The target is a DUF1488 domain-containing protein from Janthinobacterium.

Target sequence: MPYEILRDSIALEQAGDAIRFHLSVFGVEKTCRITVTALRSLDQGQGGDLLVIFDTHRLRIGQRAFSYLSRDLLVSGVVLRALDF

Starting binder: GPFDDPEVRREIYALIREFRRNGMFLDDPEFQRSPEHRYLRLMWRAAMGGGDVRPPFREGEREIRRRFSPEQAERILELFRKLLRLLEKIQRQ

In silico complex, binder last:
């Protein structure tokens, strides 16, 4: 598998506007974020816990981050917004 | 895509390990700010966008030879050449 979300890295940021997660891409650690707006859109506005929403959509979030990082591997990470889904 | 090919994956892992053995940690913020990292990034982006990998390689080569002793430059450039060969292989498939 060329990428993996590091489960122990998943955390709500202090400002409360994104979840930070680390993605290992060919063993190189990337610092990624997904916005609350993107998470709410993935959850179709159900209003659940943000970390639960993240975990429910973890595969889709990881695949989307990897799609960007595979084209620009040496960038330090990406921020996923609602329009990325 | 190219990342589904097990040989390509093995070659990428192997190259990244060689970078680490030479002190070039791709996830280190200090290295990420370096000119060598910038040219490696430009090479990768060129390959993935269907462009020519050799212009950013040549610019990187000039910068590396300017910044480092001849011995150090050749060690770094061997890694650049391995990346170049890998990216050209990916583009040919």
């Amino acid at each position: 598998m060329p990428y993996e979300i590091l489960r122990d890295s998943i955390a709500l940021e202090q400002a409360g506007d994104a979840i930070r997660f680390h993605l290992s891409v060919f063993g190189v650690e990337k610092t990624c974020r997904i916005t609350v707006t993107a998470l709410r859109s993935l959850d179709q506005g159900q209003g659940g816990d943000l970390l639960v929403i993240f975990d429910t959509h973890r595969l889709r979030i990881g695949q989307r981050a990897f799609s960007y990082l595979s084209r620009d591997l040496l960038v330090s990470g990406v921020v996923l917004r609602a329009l990325d889904f | 895509g190219p990342f589904d090919d097990p040989e390509v994956r093995r070659e990428i892992y192997a190259l990244i390990r060689e970078f680490r053995r030479n002190g070039m940690f791709l996830d280190d913020p200090e290295f990420q700010r370096s000119p060598e990292h910038r040219y490696l990034r430009l090479m990768w982006r060129a390959a993935m966008g269907g462009g020519d990998v050799r212009p950013p390689f040549r610019e990187g080569e000039r910068e590396i030879r300017r910044r480092f002793s001849p011995e150090q430059a050749e060690r770094i450039l061997e890694l650049f050449r391995k990346l170049l060969r890998l990216l050209e292989k990916i583009q040919r498939q």

All structures and outcomes here are computed predictions, and none has been measured in an experiment.

## Round 1: I12K+R45N

Binder I12, in helix 1, rests against target F26, and binder R45, in helix 3, forms a salt bridge with target D72. Judged against the running best, still the starting design, the I12K+R45N variant's predicted hold on the target is far looser.

No reliable binding pose emerges. Lysine brings a charge to a hydrophobic contact, while asparagine is short and cannot form a salt bridge, so either could be responsible.

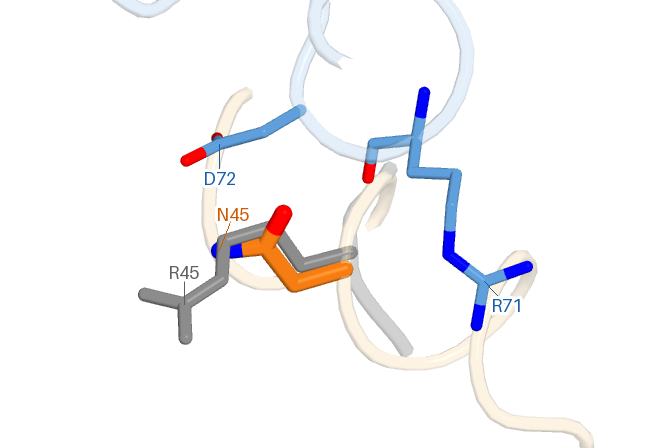
R45N overlaid on the earlier pose, with the old side chain in gray, the new one in orange, and target R71 and D72 in blue. Each close-up shows one of several predicted models, with close polar atoms joined by dashes; the discussion ignores those that don't recur across predictions.

## Round 2: Q72R

Binder Q72 sits in helix 5 and makes no consistent contact with the target. Entry for Q72R, binder against the target: a large predicted improvement on the running best.

The arginine finds no lasting partner either, although binder L26 now reaches target L74. The effect may be indirect; the contacts do not explain its size. Q72R is carried forward.

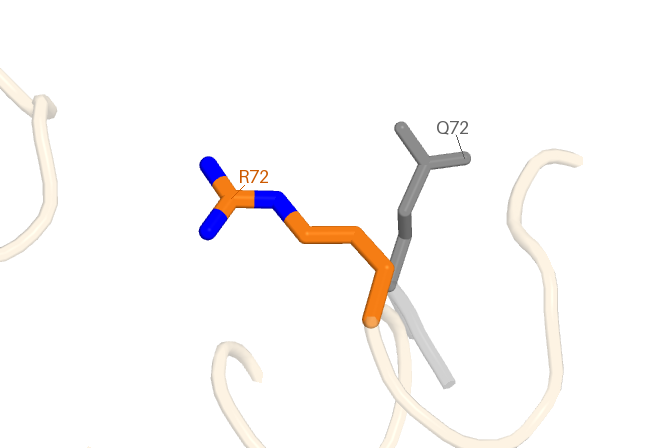
Binder Q72R, with no target residue near enough to draw.

## Round 3: Y13R

Binder Y13, in helix 1, hydrogen-bonds to the backbone of target M1 and lies against target F26. The short version for Y13R: likely no change in predicted binding.

Arginine keeps both contacts, plausibly because it also offers a hydrogen-bond donor and a flat surface for a ring to rest on. Binder I16 loses a contact it has with target F26 in the running best. The substitution is not kept.

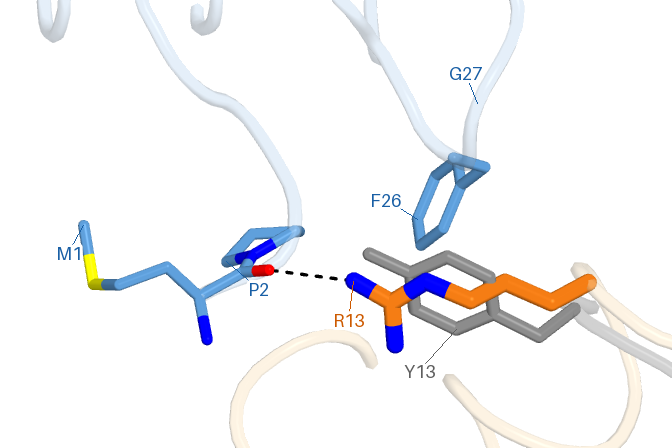
Y13R beside target M1, P2, F26 and G27.

## Round 4: D27R+W44M

Binder D27, in a loop, touches target V28 and E29 and hydrogen-bonds to the E29 backbone. Binder W44, in helix 3, covers target D72 and L73 and hydrogen-bonds to the backbone of target S70. Against the running best, the modelled hold of D27R+W44M is much looser.

The binder can no longer be placed with confidence. Methionine lacks tryptophan's broad ring and NH donor, and arginine puts a long cation in place of a short acid. Either may matter.

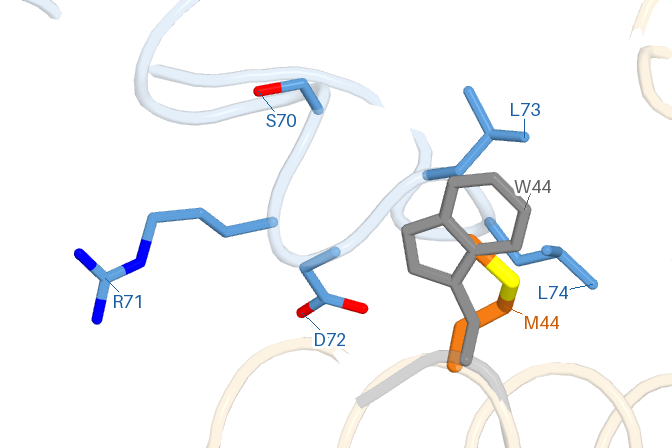
W44M overlaid on the earlier pose, with target S70 through L74.

## Round 5: R41M

Binder R41, in helix 3, forms a salt bridge with target D72 and lies along target L74 and V75. Entry for R41M: a large regression from the running best in predicted binding.

The variant has no dependable pose. Methionine is long and flexible but uncharged, which suggests that hydrophobic contact is insufficient here and that the pairing with target D72 matters.

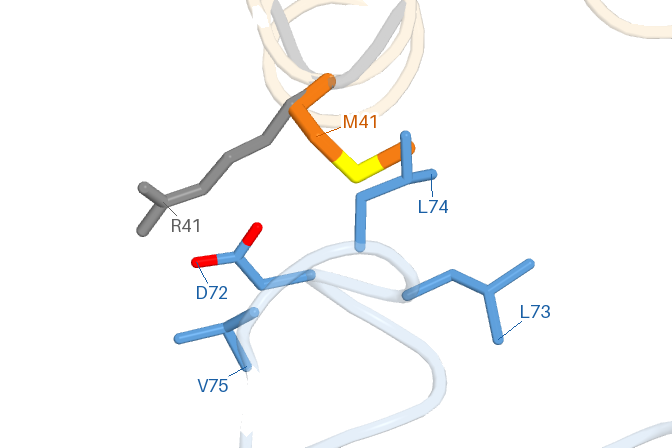
R41M overlaid on the earlier pose, with target D72 through V75.

## Round 6: F3L+R41S

Binder F3, in the N-terminal loop, nestles against target F26, F66 and S70, while binder R41 pairs with target D72. The short version for F3L+R41S: much worse binding is expected.

The pose is too uncertain to read contacts from. Serine has neither arginine's charge nor its reach, and leucine removes a ring from an aromatic cluster. Both may contribute.

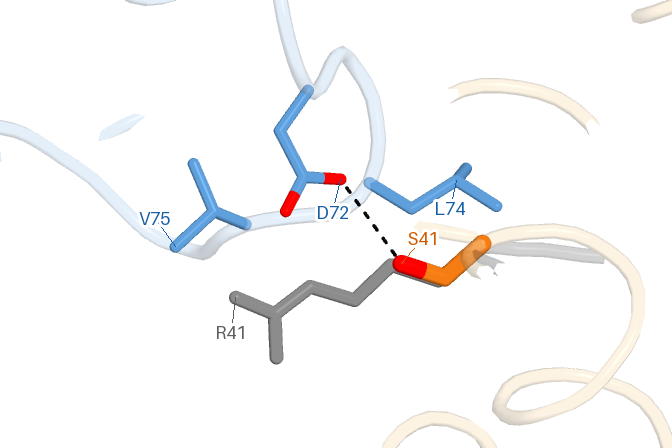
R41S with target D72, L74 and V75.

## Round 7: F3L+R41Y

Leucine again replaces binder F3 beside target F26 and F66, and tyrosine now replaces binder R41, the partner of target D72. Judged against the running best, this variant's computed grip is far weaker.

No convincing complex forms. Tyrosine offers bulk and a hydroxyl but probably cannot stand in for a salt bridge, though F3L prevents a clean reading.

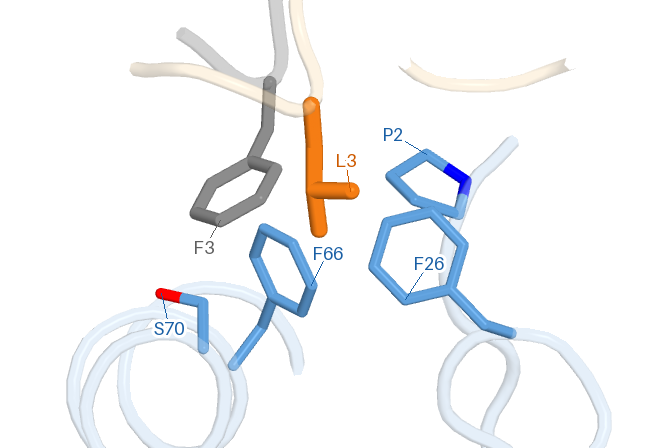
F3L overlaid on the earlier pose, with target P2, F26, F66 and S70.

## Round 8: I16W+L26F

Binder I16, in helix 1, touches target F26 and V28, and binder loop residue L26 touches target V28 and L74. Entry for I16W+L26F, binder against the target: a large predicted step back.

Binder W16 retains only target F26, and the new phenylalanine just grazes target V28. Binder R20 loses its hydrogen bond to the backbone of target G27, and binder D27 loses both its contact with target V28 and its bond to the backbone of target E29. The larger rings may be wedging the binder off this strand.

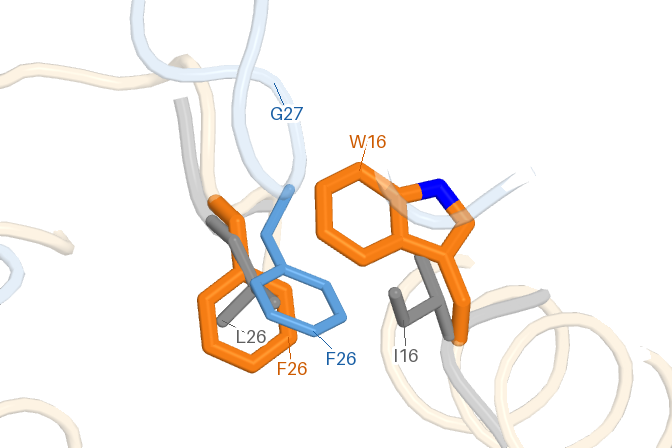
I16W+L26F near target F26 and G27, with the old binder overlaid on the new pose.

## Round 9: R9Q+Y13R

In helix 1, binder R9 leans on target P2 and F26, and binder Y13 contacts target F26 and the backbone of target M1. The short version for R9Q+Y13R: better binding is predicted.

Both new residues keep those contacts, while binder I16 loses target F26 and binder D27 loses its hydrogen bond to target E29. Since Y13R alone makes little difference, the gain points to R9Q, by itself or together with R13. The contacts do not explain it, though glutamine may avoid repulsion between arginines one helical turn apart. Both substitutions join Q72R in the running best.

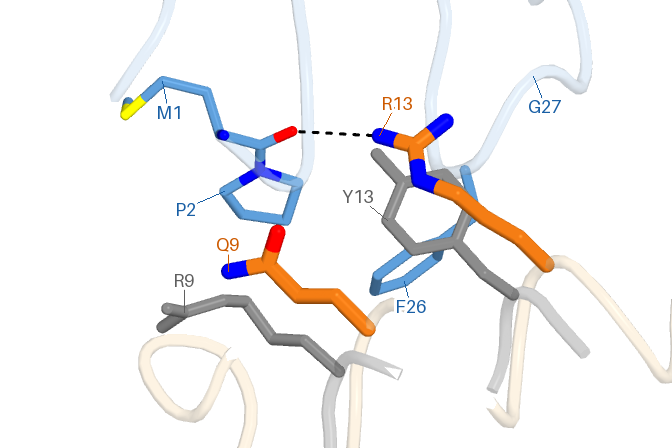
R9Q+Y13R beside target M1, P2, F26 and G27.

## Round 10: I16M+M48A

Binder I16 touches target V28, and binder M48, in helix 3, lies against target R71. Compared with the running best, the predicted hold of I16M+M48A is far looser.

The binder adopts a different pose, with M16 on target D72 and L73 and A48 only brushing target V28. Losing isoleucine's branched shape, methionine's reach, or both may undermine the original fit.

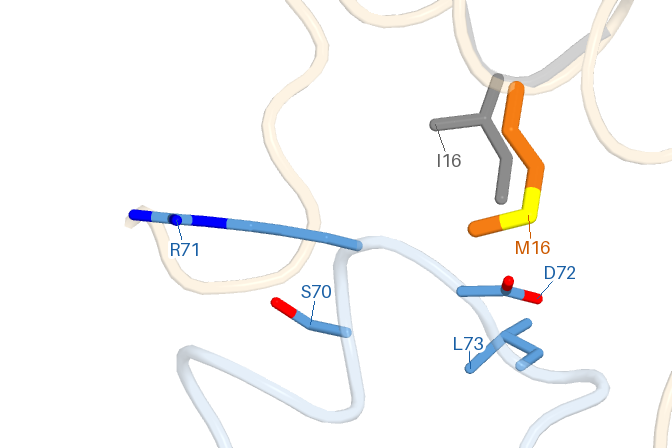
I16M near target S70 through L73, with the old binder overlaid on the new pose.

## Round 11: V8I

Binder V8 is in helix 1 but has no regular partner on the target. Entry for V8I: essentially no predicted change from the running best.

Isoleucine gains no stable contact, so its extra carbon presumably adds nothing to the interface. V8 stays.

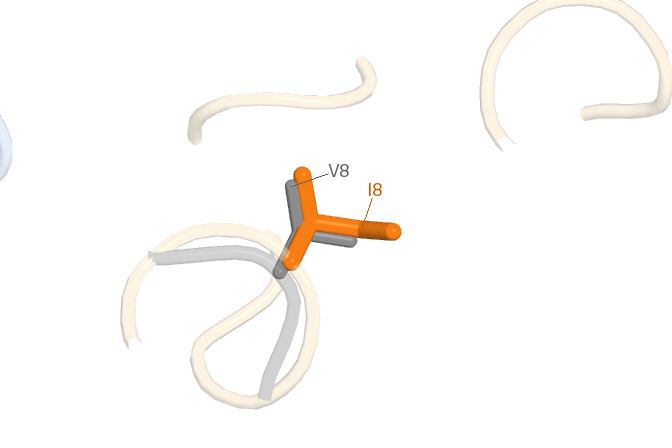
V8I, with no target residue close enough to show.

## Round 12: P35I

Binder P35, early in helix 3, makes no sustained target contact. The short version for P35I: binding is expected to stay about the same.

Isoleucine does not engage the target either, and proline's backbone constraint appears dispensable here. P35 stays.

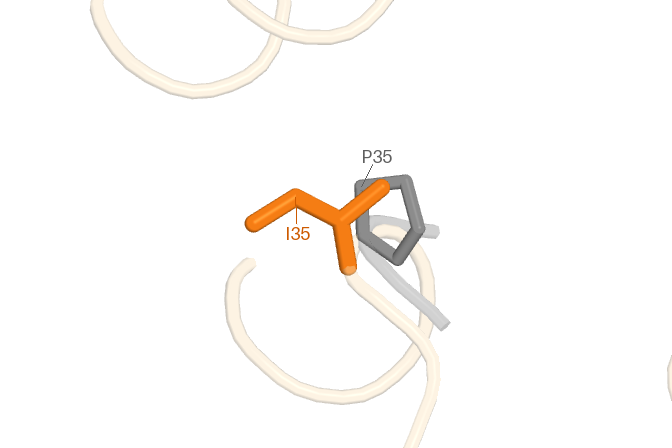
P35I, with no target residue within drawing range.

## Round 13: F3L

This time binder F3, which contacts target F26, F66 and S70, changes alone. Judged against the running best, the F3L variant's modelled hold is much looser.

Leucine still touches target F26 and S70 but misses F66, and binder L26 loses target L74. The patch seems to need the reach and flat face of a ring, beyond simple hydrophobicity. This also cautions against blaming rounds 6 and 7 entirely on position 41.

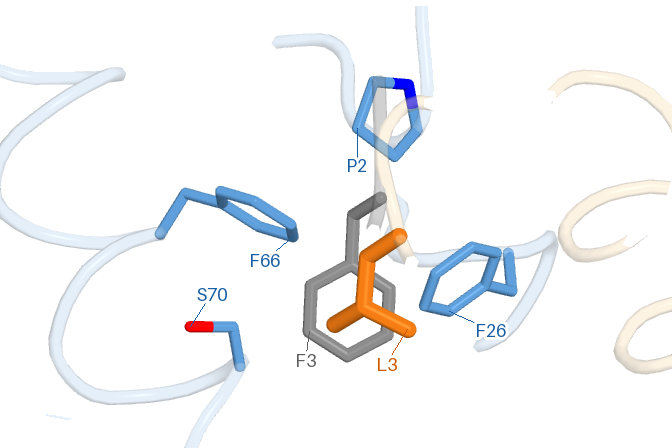
F3L with target P2, F26, F66 and S70.

## Round 14: R20L+R45W

Binder R20, in helix 1, hydrogen-bonds to the backbone of target G27, and binder R45 rests against target D72. Entry for R20L+R45W: a large regression in computed binding.

No trustworthy pose results. Leucine's side chain cannot donate a hydrogen bond, and tryptophan, like asparagine in round 1, removes a positive charge beside target D72. Both are plausible causes, but neither is isolated.

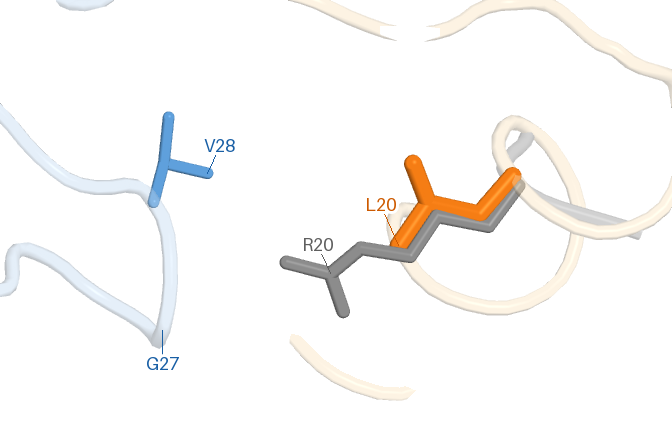
R20L overlaid on the earlier pose, with target G27 and V28.

## Round 15: G1N

Binder G1, at the tip of the N-terminal loop, has no persistent target contact. The short version for G1N: likely no change in modelled binding.

Asparagine picks up none, as might be expected at a mobile chain end. G1 stays.

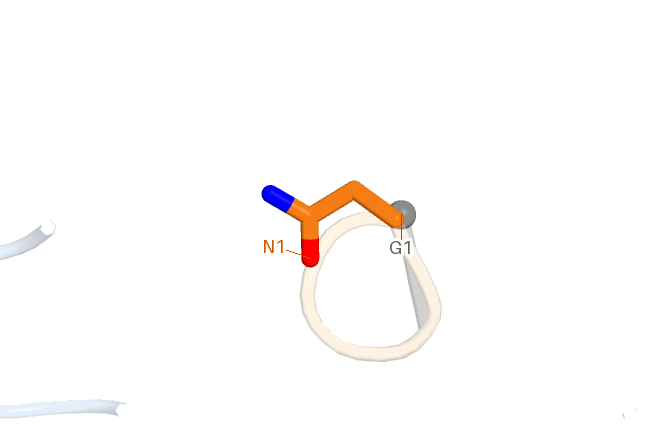
G1N, with no target residue near enough to appear.

## Round 16: R58E+F68L

Neither binder R58, in helix 4, nor binder F68, in a loop, consistently touches the target. Against the running best, the predicted hold of R58E+F68L is neither firmer nor looser.

The new residues also stay out of the interface, which probably explains why a charge reversal and a lost ring are tolerated together. Neither is kept.

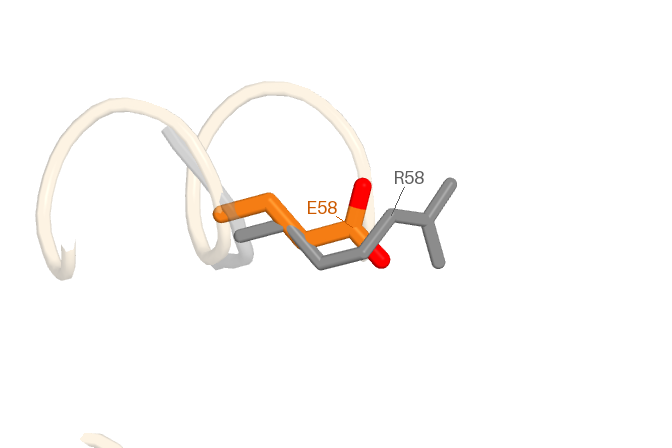
R58E, with no target residue close enough to draw.

## Round 17: M48Q

Binder M48 lies against target R71, a helix residue. Entry for M48Q, binder against the target: a large predicted regression from the running best.

The binder's placement becomes uncertain. Glutamine is about as long as methionine but polar, so the position seems to need a nonpolar surface, perhaps to cover the aliphatic stem of target R71.

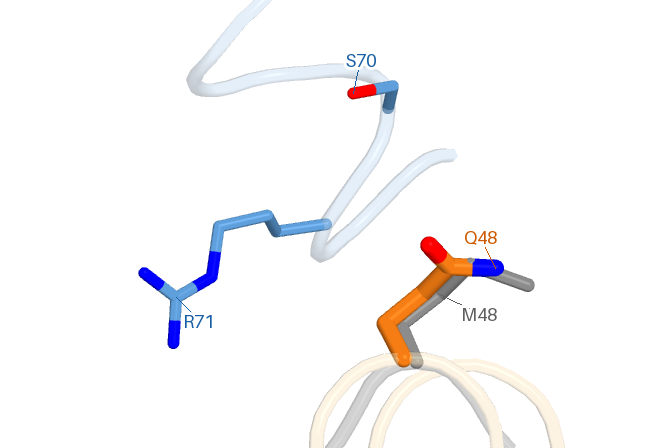
M48Q beside target S70 and R71.

## Round 18: D27L+R41V

Binder D27 touches target V28, while binder R41 pairs with target D72 and leans on target L74. The short version for D27L+R41V: far worse binding is predicted.

There is no well-defined pose. As with every replacement tried for R41, the positive charge is gone. That could suffice, leaving the effect of D27L unknown.

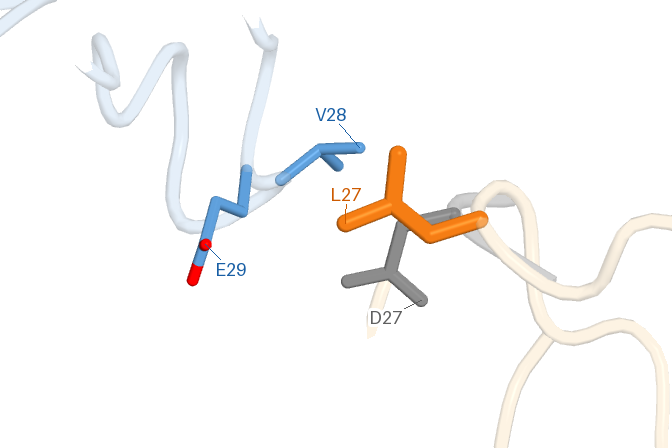
D27L overlaid on the earlier pose, with target V28 and E29.

## Round 19: R13K+L40Y

Binder R13 hydrogen-bonds to the backbone of target M1 and rests on target F26. Binder L40, in helix 3, only skims target L74. Judged against the running best, the computed hold of R13K+L40Y is far looser.

The complex cannot be modelled reliably. Lysine keeps the charge but lacks the flat group that arginine and tyrosine share at position 13, while Y40 may crowd the interface or the binder's own fold. The two effects cannot be separated.

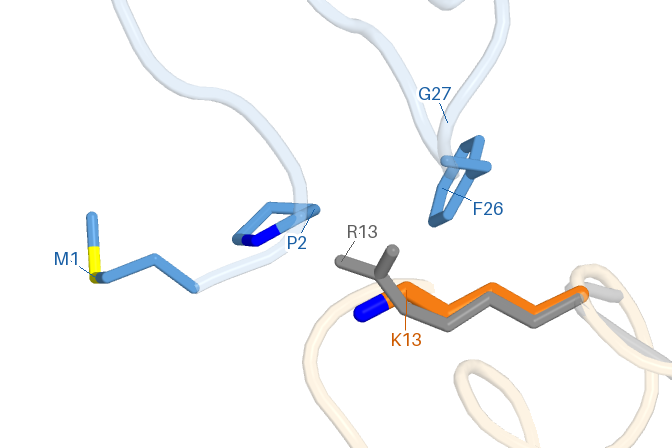
R13K overlaid on the earlier pose, with target M1, P2, F26 and G27.

## Final design

The overall best is the round 9 design, R9Q+Y13R+Q72R. It has a confidently modelled interface and is predicted to bind far better than the start.

Final binder: GPFDDPEVQREIRALIREFRRNGMFLDDPEFQRSPEHRYLRLMWRAAMGGGDVRPPFREGEREIRRRFSPERAERILELFRKLLRLLEKIQRQ

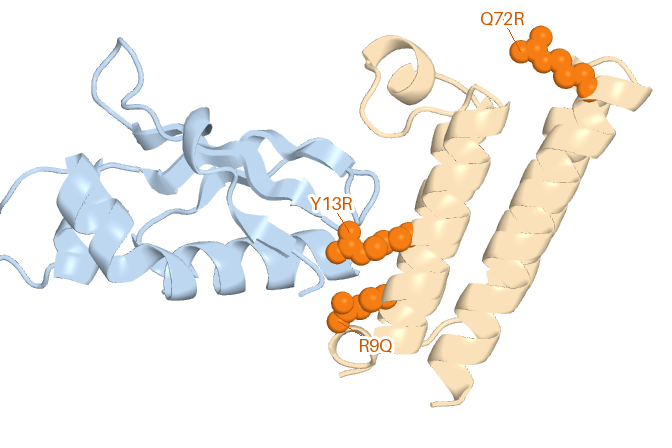
The final complex, with the target in pale blue, the binder in pale orange, and side chains that differ from the start as orange spheres.

## What the predictions favor

Along target S70 to L74, the predictions favor a long, positively charged side chain at binder position 41 to pair with target D72, and a long nonpolar one at 48 against target R71. Single substitutions support both R41 and M48. Binder H37 and W44 add rings that hydrogen-bond to the target backbone, and R45 sits against target D72, although none of these three is tested alone.

Around target F26 and F66, they favor an aromatic ring at binder position 3, with hydrophobic I12 also covering F26. Position 13 accepts tyrosine or arginine, both able to rest on target F26 and bond to the backbone of target M1. With R13 present, glutamine is preferred to arginine at 9. Near target G27 and V28, the best design keeps aliphatic I16 and L26, the hydrogen-bond donor R20 and the short D27, though the evidence comes only from paired substitutions. Away from the interface, arginine is favored over glutamine at binder position 72 for unclear reasons.

The predictions argue most directly against removing the charge at binder position 41, the ring at 3 or the nonpolar character at 48, and against putting bulky aromatics at 16 and 26 together.